# Tuning a Minibinder Against Flagellar Assembly Factor FliW

The starting design was a helical minibinder of 92 residues, set against the bacterial flagellar assembly factor FliW. All structures here were predicted, and every binding outcome was inferred from them rather than measured.

Target sequence: MILQTKHFGELNIDEGKVITFPEGIPGFPDHKRYVFIFDEEDENSPFCWLQSVDDGDIAFALVNPLKIYSDYSPEVDNEHTEALGEFSESDLIVYAIVVVPEDITQMTANLKAPIIINIKTKIGMQVIAQNEEYEVKHKIFNDLQEYASAKEGV

Starting binder sequence: GKKLSNREYTKEELKEIAKKMVEYIIEEKGKLSEEELIVLIYETLKEIKKELGLKYKQIRKLFRELKKEAKKRDPEILAPIKLAYGILMKSN

Backbone model:
Amino acid sequence: MILQTKHFGELNIDEGKVITFPEGIPGFPDHKRYVFIFDEEDENSPFCWLQSVDDGDIAFALVNPLKIYSDYSPEVDNEHTEALGEFSESDLIVYAIVVVPEDITQMTANLKAPIIINIKTKIGMQVIAQNEEYEVKHKIFNDLQEYASAKEGV
Amino acid sequence: GKKLSNREYTKEELKEIAKKMVEYIIEEKGKLSEEELIVLIYETLKEIKKELGLKYKQIRKLFRELKKEAKKRDPEILAPIKLAYGILMKSN
Repeated sequence: MILQTKHFGELNIDEGKVITFPEGIPGFPDHKRYVFIFDEEDENSPFCWLQSVDDGDIAFALVNPLKIYSDYSPEVDNEHTEALGEFSESDLIVYAIVVVPEDITQMTANLKAPIIINIKTKIGMQVIAQNEEYEVKHKIFNDLQEYASAKEGV
Repeated sequence: GKKLSNREYTKEELKEIAKKMVEYIIEEKGKLSEEELIVLIYETLKEIKKELGLKYKQIRKLFRELKKEAKKRDPEILAPIKLAYGILMKSN
């Protein structure tokens, strides 16, 4: 299907890649269908996007939290794991929502409330991790700096 | 000033912009911390995007030319360029 988007212009969306968020994402309960958009020009990019299929103006910036927080292991309620459908651990993808303010050195990732997706069932949810140490506004600029330097070498 | 532009920039035009950007970045890198350099590149890309009215696809093409020029002239600036681009595309 063809979707006009605020950030990416016209997209030809593959229906087979649509991820369903049955409860939506907090703040956007009526937007339940999403696709990933990856960076085609940087295979090592820690970022991607989650684009609403229902509203071309809605997209979430995501970071792979393991690129910026190597021991990231969110503990989630059994209720949420049931809602994702049947899975093995290798069927789950975990992302954190990124916020980029005007001063980009203050950019943050929400490590407290990750986006979890079961790639077999194509069901996604934003869930609250039970880990006390995880923050909603975890500063990530310096971690990204280190990741980018490591991937390019010297 | 602000310009309203619908034109598409050619690969050769984007290559020239990339060459000028890389020259500027190389000139400034000796004066700046790595953090400051990333911020400089980000702000330069943001301003070019705004002034030339570049759409997502053209910024992606400009980034491709930036990578090529950086690898040729000074590979050390490739990491800060990639990060600044990645952040720019998430700030819209």

The binder met the target with helices 2, 3 and 4. On helix 2, V39 and Y42 rested against the target's loop residue I104, while I38 lay against target F141 and Q145. Helix 3 faced an acidic loop, where binder R60, R64 and K67 formed salt bridges with target E40 or E41. Helix 4 ran along a target helix, placing binder L83 against target L144, Q145 and A148. Further along, binder I87 sat among hydrophobic side chains, and binder K90 lay across target F47 and W49.

## Round 1: I87E

The substitution I87E, in helix 4, made the modelled interaction far weaker. Isoleucine had nestled among target F47, I104, M107 and F141, whereas the glutamate variant could not be placed on the target with confidence. Burying a charge among nonpolar groups strips away its water without compensation, which probably explains the loss. The starting sequence remained the working design.

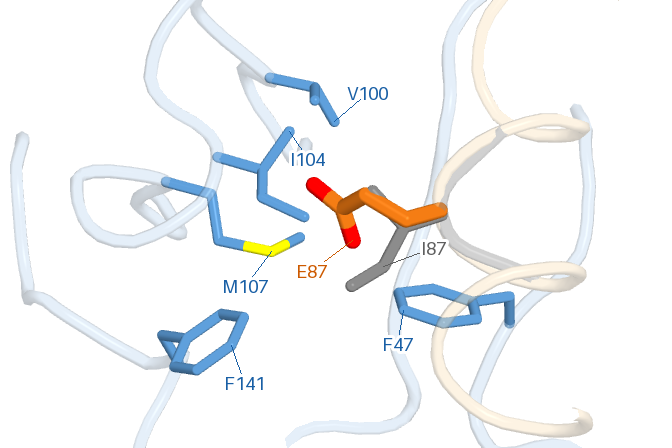
I87E is shown with the variant laid onto the earlier pose, the old side chain gray, the new one orange, and target F47, V100, I104, M107 and F141 blue. Each close-up shows one of several predicted models, with close polar atoms joined by dashes; the description keeps to bonds found in a majority of the models.

## Round 2: L83I

With L83I, also in helix 4, the modelled interaction became much weaker. Leucine had fitted against target L144, Q145 and A148, but its isomer gave no reliable binding arrangement. Isoleucine is similarly hydrophobic and branches closer to the backbone, so this site appeared to depend on shape. Leucine stayed.

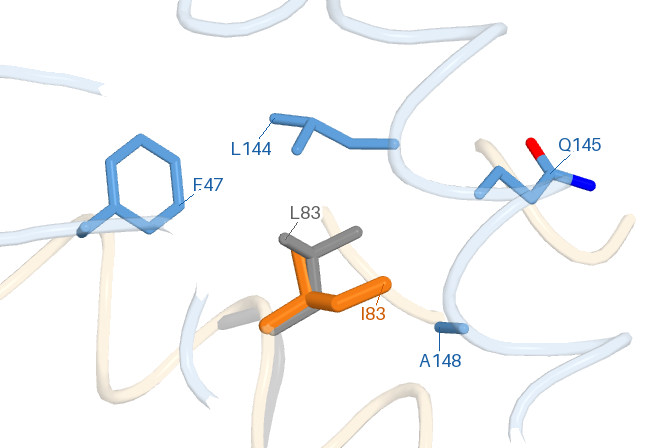
L83I is shown beside target F47, L144, Q145 and A148.

## Round 3: K90P

Near the end of helix 4, K90P strengthened the modelled interaction. Lysine had stretched over target F47, C48, W49 and A61, while proline touched only W49. Binder R60 gained a salt bridge to target E41 and binder M89 reached target F8, although binder L83 left target A148. Taking a charge off a largely nonpolar surface may have outweighed the lost packing. K90P entered the working design.

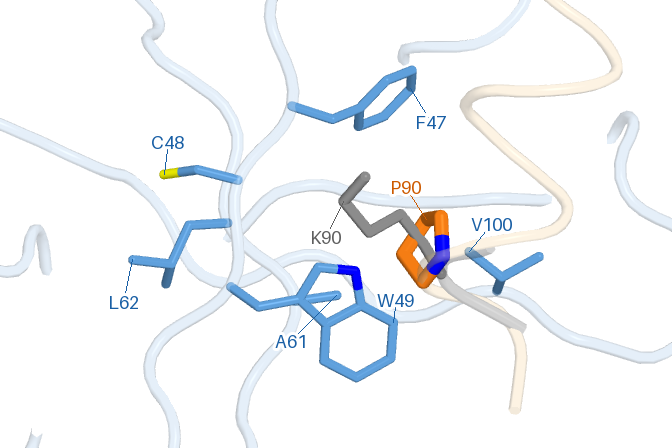
K90P is shown with target F47, C48, W49 and A61.

## Round 4: A79L, M89L and P90M

Together, the helix 4 substitutions A79L, M89L and P90M left the modelled interaction about the same. Binder L79 added contact with target S149, and binder L89 kept a backbone hydrogen bond to target W49 but lost target F8. Binder M90 spread over target F47, W49, A61 and V98. Meanwhile, binder L78 and K82 stopped packing against target E152. Gains and losses may have cancelled, and the set was not adopted.

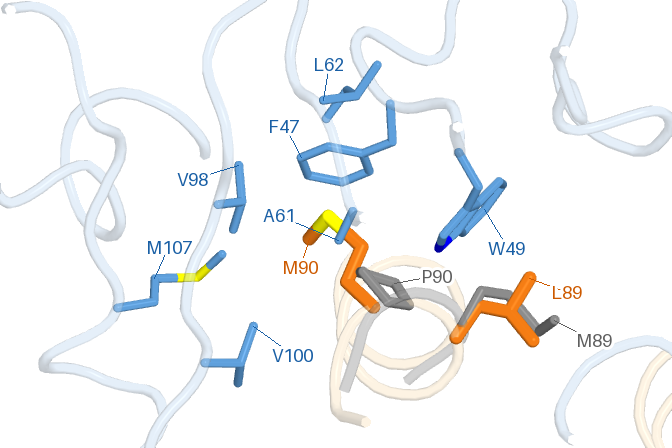
P90M and M89L are shown near target F47, W49, A61 and V98.

## Round 5: E34P, E35H and L78F

Combining E34P and E35H in helix 2 with L78F in helix 4 weakened the modelled interaction greatly. Binder P34 only grazed target Q145, against which glutamate had packed. Binder H35 kept target F141 but lost T105, and binder F78 met target E152 as leucine had. Proline can disturb a helix, but no single substitution could be blamed. All were discarded.

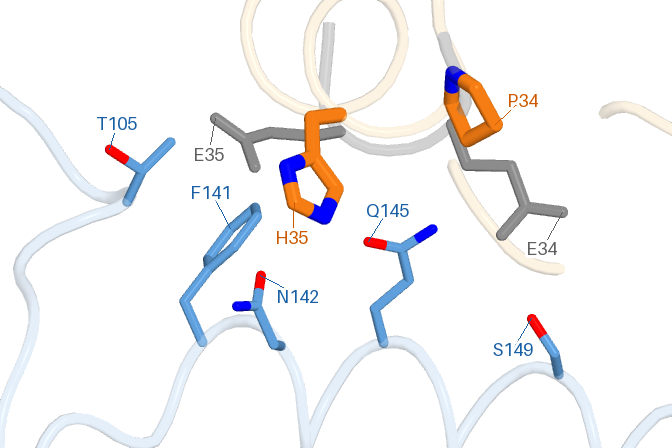
E35H and E34P are shown with target T105, F141, N142, Q145 and S149.

## Round 6: Y42F, Y56V and M89E

The set Y42F, Y56V and M89E, spread over helices 2, 3 and 4, gave a weaker modelled interaction. Binder F42 and V56 still met target I104 and F8, respectively. Binder E89 lay against target W49, but lacked methionine's backbone hydrogen bond there and its contact with target F8. Binder R60 also lost its salt bridges to target E40 and E41. These polar losses may have mattered, though their cause was not isolated. The working design was unchanged.

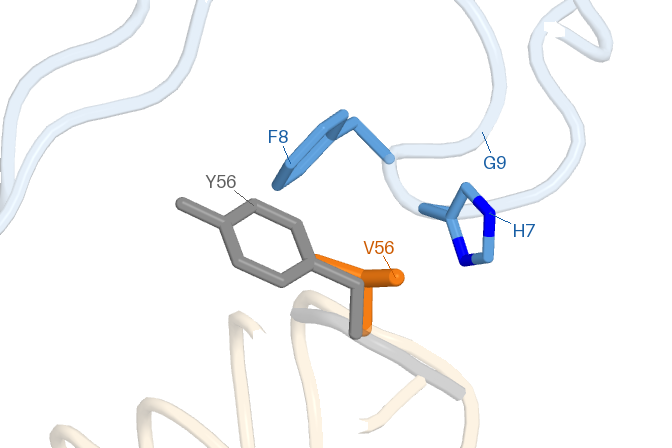
Y56V is shown beside target H7, F8 and G9.

## Round 7: L78Y

On its own, L78Y in helix 4 weakened the modelled interaction. Leucine had leaned on target E152, whereas tyrosine found no lasting partner. Neighbouring binder residues A79 and K82 lost packing against target A148 and E152, respectively, and binder K67 lost its hydrogen bond to the backbone of target E41. The larger ring perhaps shifted how the binder sat, and it was not kept.

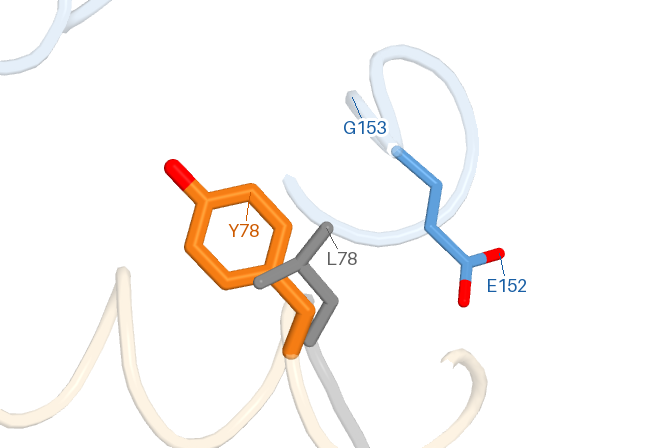
L78Y is shown near target E152 and G153.

## Round 8: A79N

The adjacent substitution A79N made the modelled interaction weaker. Alanine had packed against target A148 and E152. Asparagine kept the latter contact and formed a hydrogen bond to the backbone of target A148, but binder L78 lost touch with target E152. The new bond may not have repaid the cost of removing water from the amide. Alanine was retained.

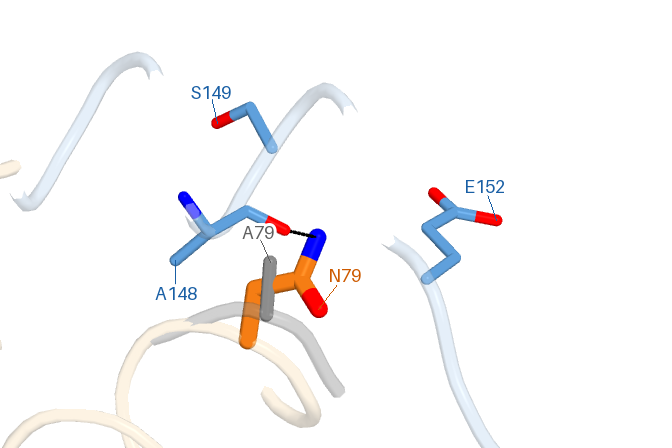
A79N is shown with target A148, S149 and E152.

## Round 9: P90A

P90A, near the end of helix 4, produced a stronger modelled interaction. Alanine rested on target F47, where proline had touched target W49. Binder Y56 regained target H7 and binder L83 regained target A148, while the contacts that binder R60 and M89 had acquired in round 3 disappeared. Alanine plausibly suited the helix better than proline while keeping the position uncharged. It was carried forward.

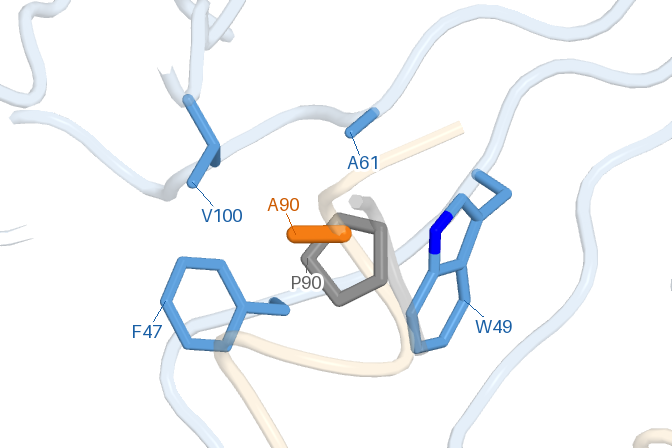
P90A is shown beside target F47, W49, A61 and V100.

## Round 10: E23D

After E23D in helix 1, the modelled interaction was essentially unchanged. Neither side chain made consistent contact with the target, and the substitution preserved the charge, so there was probably little for it to alter. The working design kept glutamate.

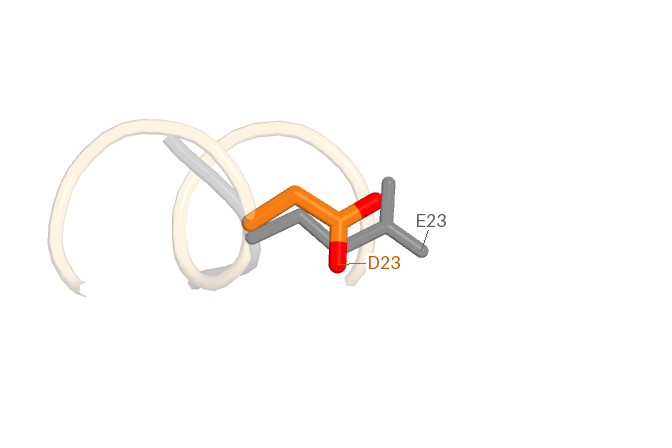
E23D is shown with no target residue near enough to draw.

## Round 11: E35K, K57M and L88N

Introduced together, E35K, K57M and L88N strengthened the modelled interaction. On helix 2, K35 preserved glutamate's packing against target T105 and F141 and added a hydrogen bond to target N142. Binder positions 57 and 88, in helices 3 and 4, had no stable target contact before or after. Target E41 gained a salt bridge with binder R60 and lost that with binder K67.

Lysine might suit this acidic target better than glutamate does, but its contribution was not separated from the others. All three substitutions joined the working design.

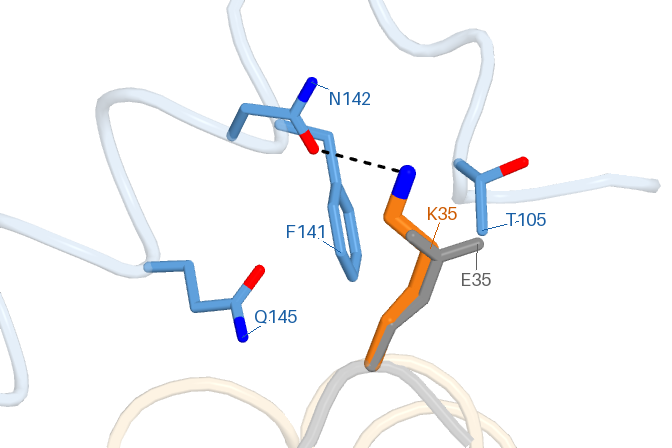
E35K is shown with target T105, F141, N142 and Q145.

## Round 12: G86F

With G86F in helix 4, the modelled interaction grew weaker. Glycine had scarcely reached target F47, while phenylalanine covered target F47, W49, A61 and V98. However, helix 3 contacts were rearranged: binder Y56 moved from target F8 to K6, and binder R60 lost its salt bridge to target E40 and its packing against E41. Binder M57 and K67 gained contacts, evidently without making up the difference. The ring may have wedged the binder out of position, and glycine stayed.

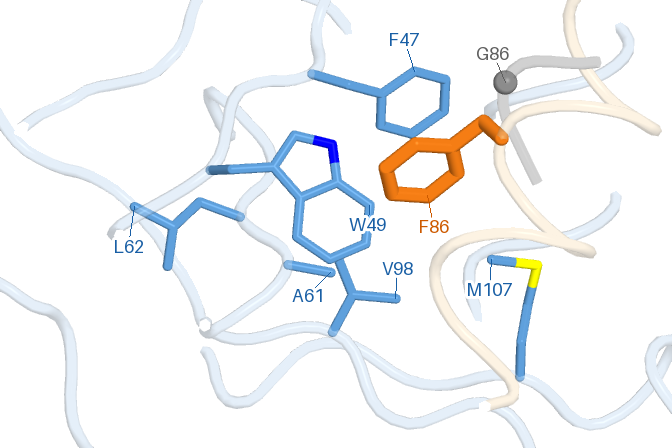
G86F is shown against target F47, W49, A61 and V98.

## Round 13: V39D

In helix 2, V39D led to a weaker modelled interaction. Valine had packed against target I104, which aspartate hardly touched. A carboxylate is a poor partner for a hydrocarbon side chain, the likely reason for the decline. The working design retained valine.

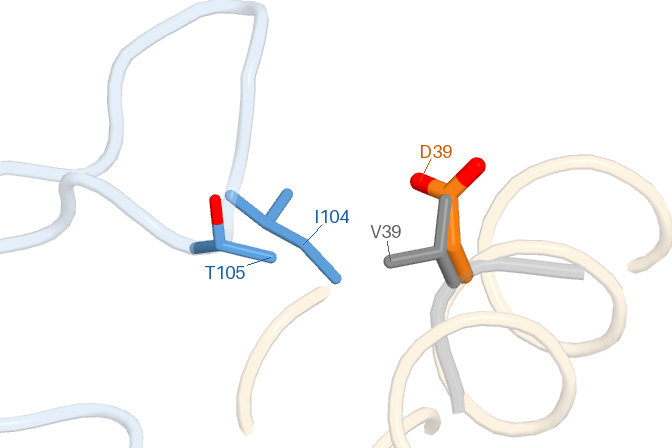
V39D is shown beside target I104 and T105.

## Round 14: E34Q, R64H and L78E

The combination of E34Q, R64H and L78E, in helices 2, 3 and 4, weakened the modelled interaction. Binder Q34 exchanged a hydrogen bond to target S149 for packing against target Q145. Binder H64 offered target E41 a hydrogen bond in place of arginine's salt bridge, although binder K67 regained a bridge there. Binder E78 made only glancing contact with target E152, possibly through charge repulsion, and binder K82 lost its hold on that residue. Any of these changes could have contributed, and none was kept.

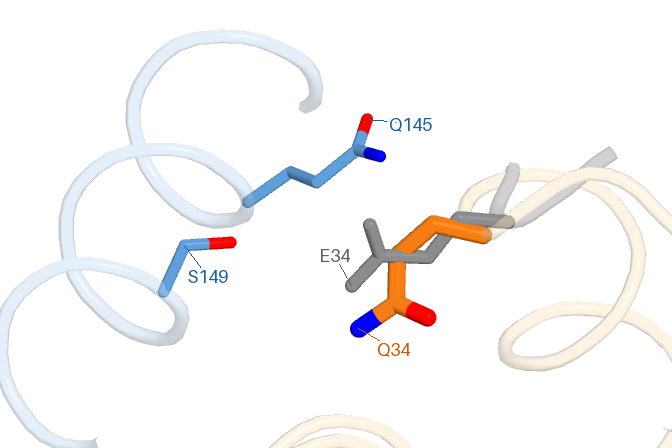
E34Q is shown with target Q145 and S149.

## Round 15: K35T

K35T in helix 2 made no appreciable difference to the modelled interaction. Threonine stayed against target F141, lost target T105, and formed a hydrogen bond with target Q145 instead of N142. This suggested that neither lysine's positive charge nor its particular hydrogen bond was essential. Lysine remained in the working design.

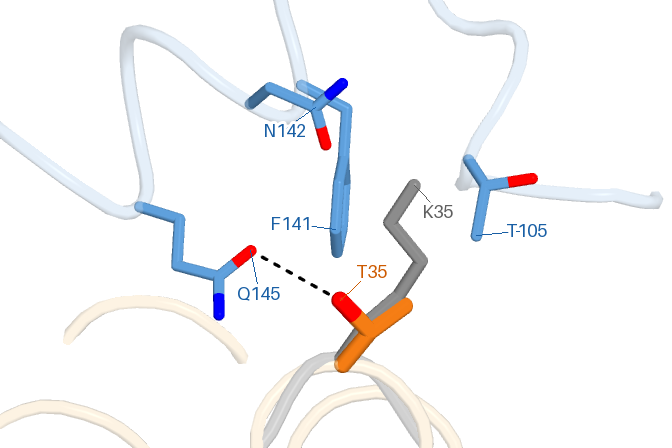
K35T is shown near target T105, F141, N142 and Q145.

## Round 16: A90M

With A90M in helix 4, the modelled interaction held about level. Alanine had touched only target F47, while methionine also reached target W49, A61, V98 and V100. The site thus appeared to have room for a long nonpolar side chain without rewarding it, which pointed to charge rather than size as the drawback of the original lysine. Alanine was kept.

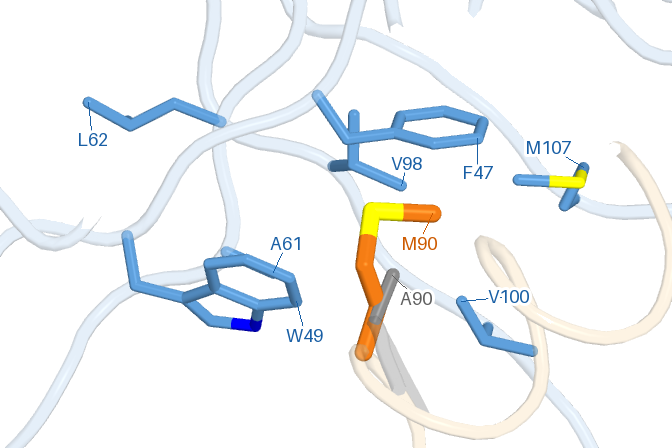
A90M is shown with target F47, W49, A61, V98 and V100.

## The final design

The best design overall emerged in round 11. It differed from the start by E35K, K57M, L88N and K90A, and its modelled interaction was far stronger, with a confidently predicted interface.

Final binder sequence: GKKLSNREYTKEELKEIAKKMVEYIIEEKGKLSEKELIVLIYETLKEIKKELGLKYMQIRKLFRELKKEAKKRDPEILAPIKLAYGINMASN

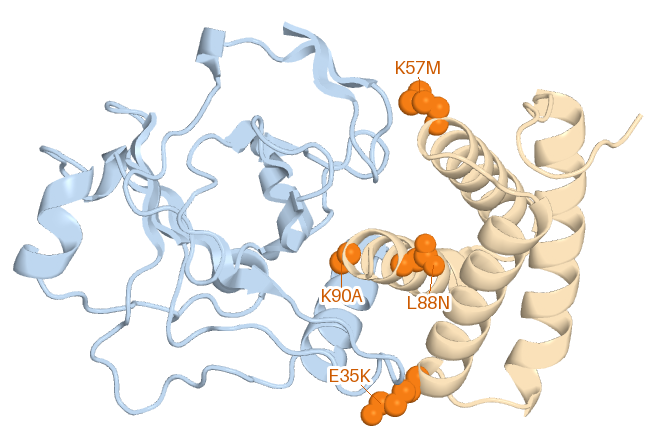
The whole final complex is shown with the target pale blue, the binder pale orange, and side chains that differ from the start as orange spheres.

## What FliW wants from a binder

The predictions favored a closely fitted hydrophobic centre: binder I87 among target F47, V100, I104, M107 and F141, binder L83 against target L144, Q145 and A148, and binder V39 against target I104. Acidic side chains at binder positions 39 and 87 were disfavored, as was even isoleucine at 83.

Elsewhere on helix 4, they favored leucine over tyrosine at 78, alanine over asparagine at 79, and glycine over a bulky ring at 86. Binder position 90 did best with an uncharged, helix-compatible residue such as alanine or methionine. Extra contact alone did not reliably improve predicted binding.

Around this centre, the favored designs kept basic side chains opposite acidic ones, with binder R60 and R64 at the loop containing target E40 and E41, and binder K82 at target E152. Binder position 35 accepted lysine or threonine, each packing against target F141 and forming a hydrogen bond nearby. The salt bridges were never tested in isolation, but their loss often accompanied weaker predicted binding, so the predictions favored changes that left this charged rim largely intact.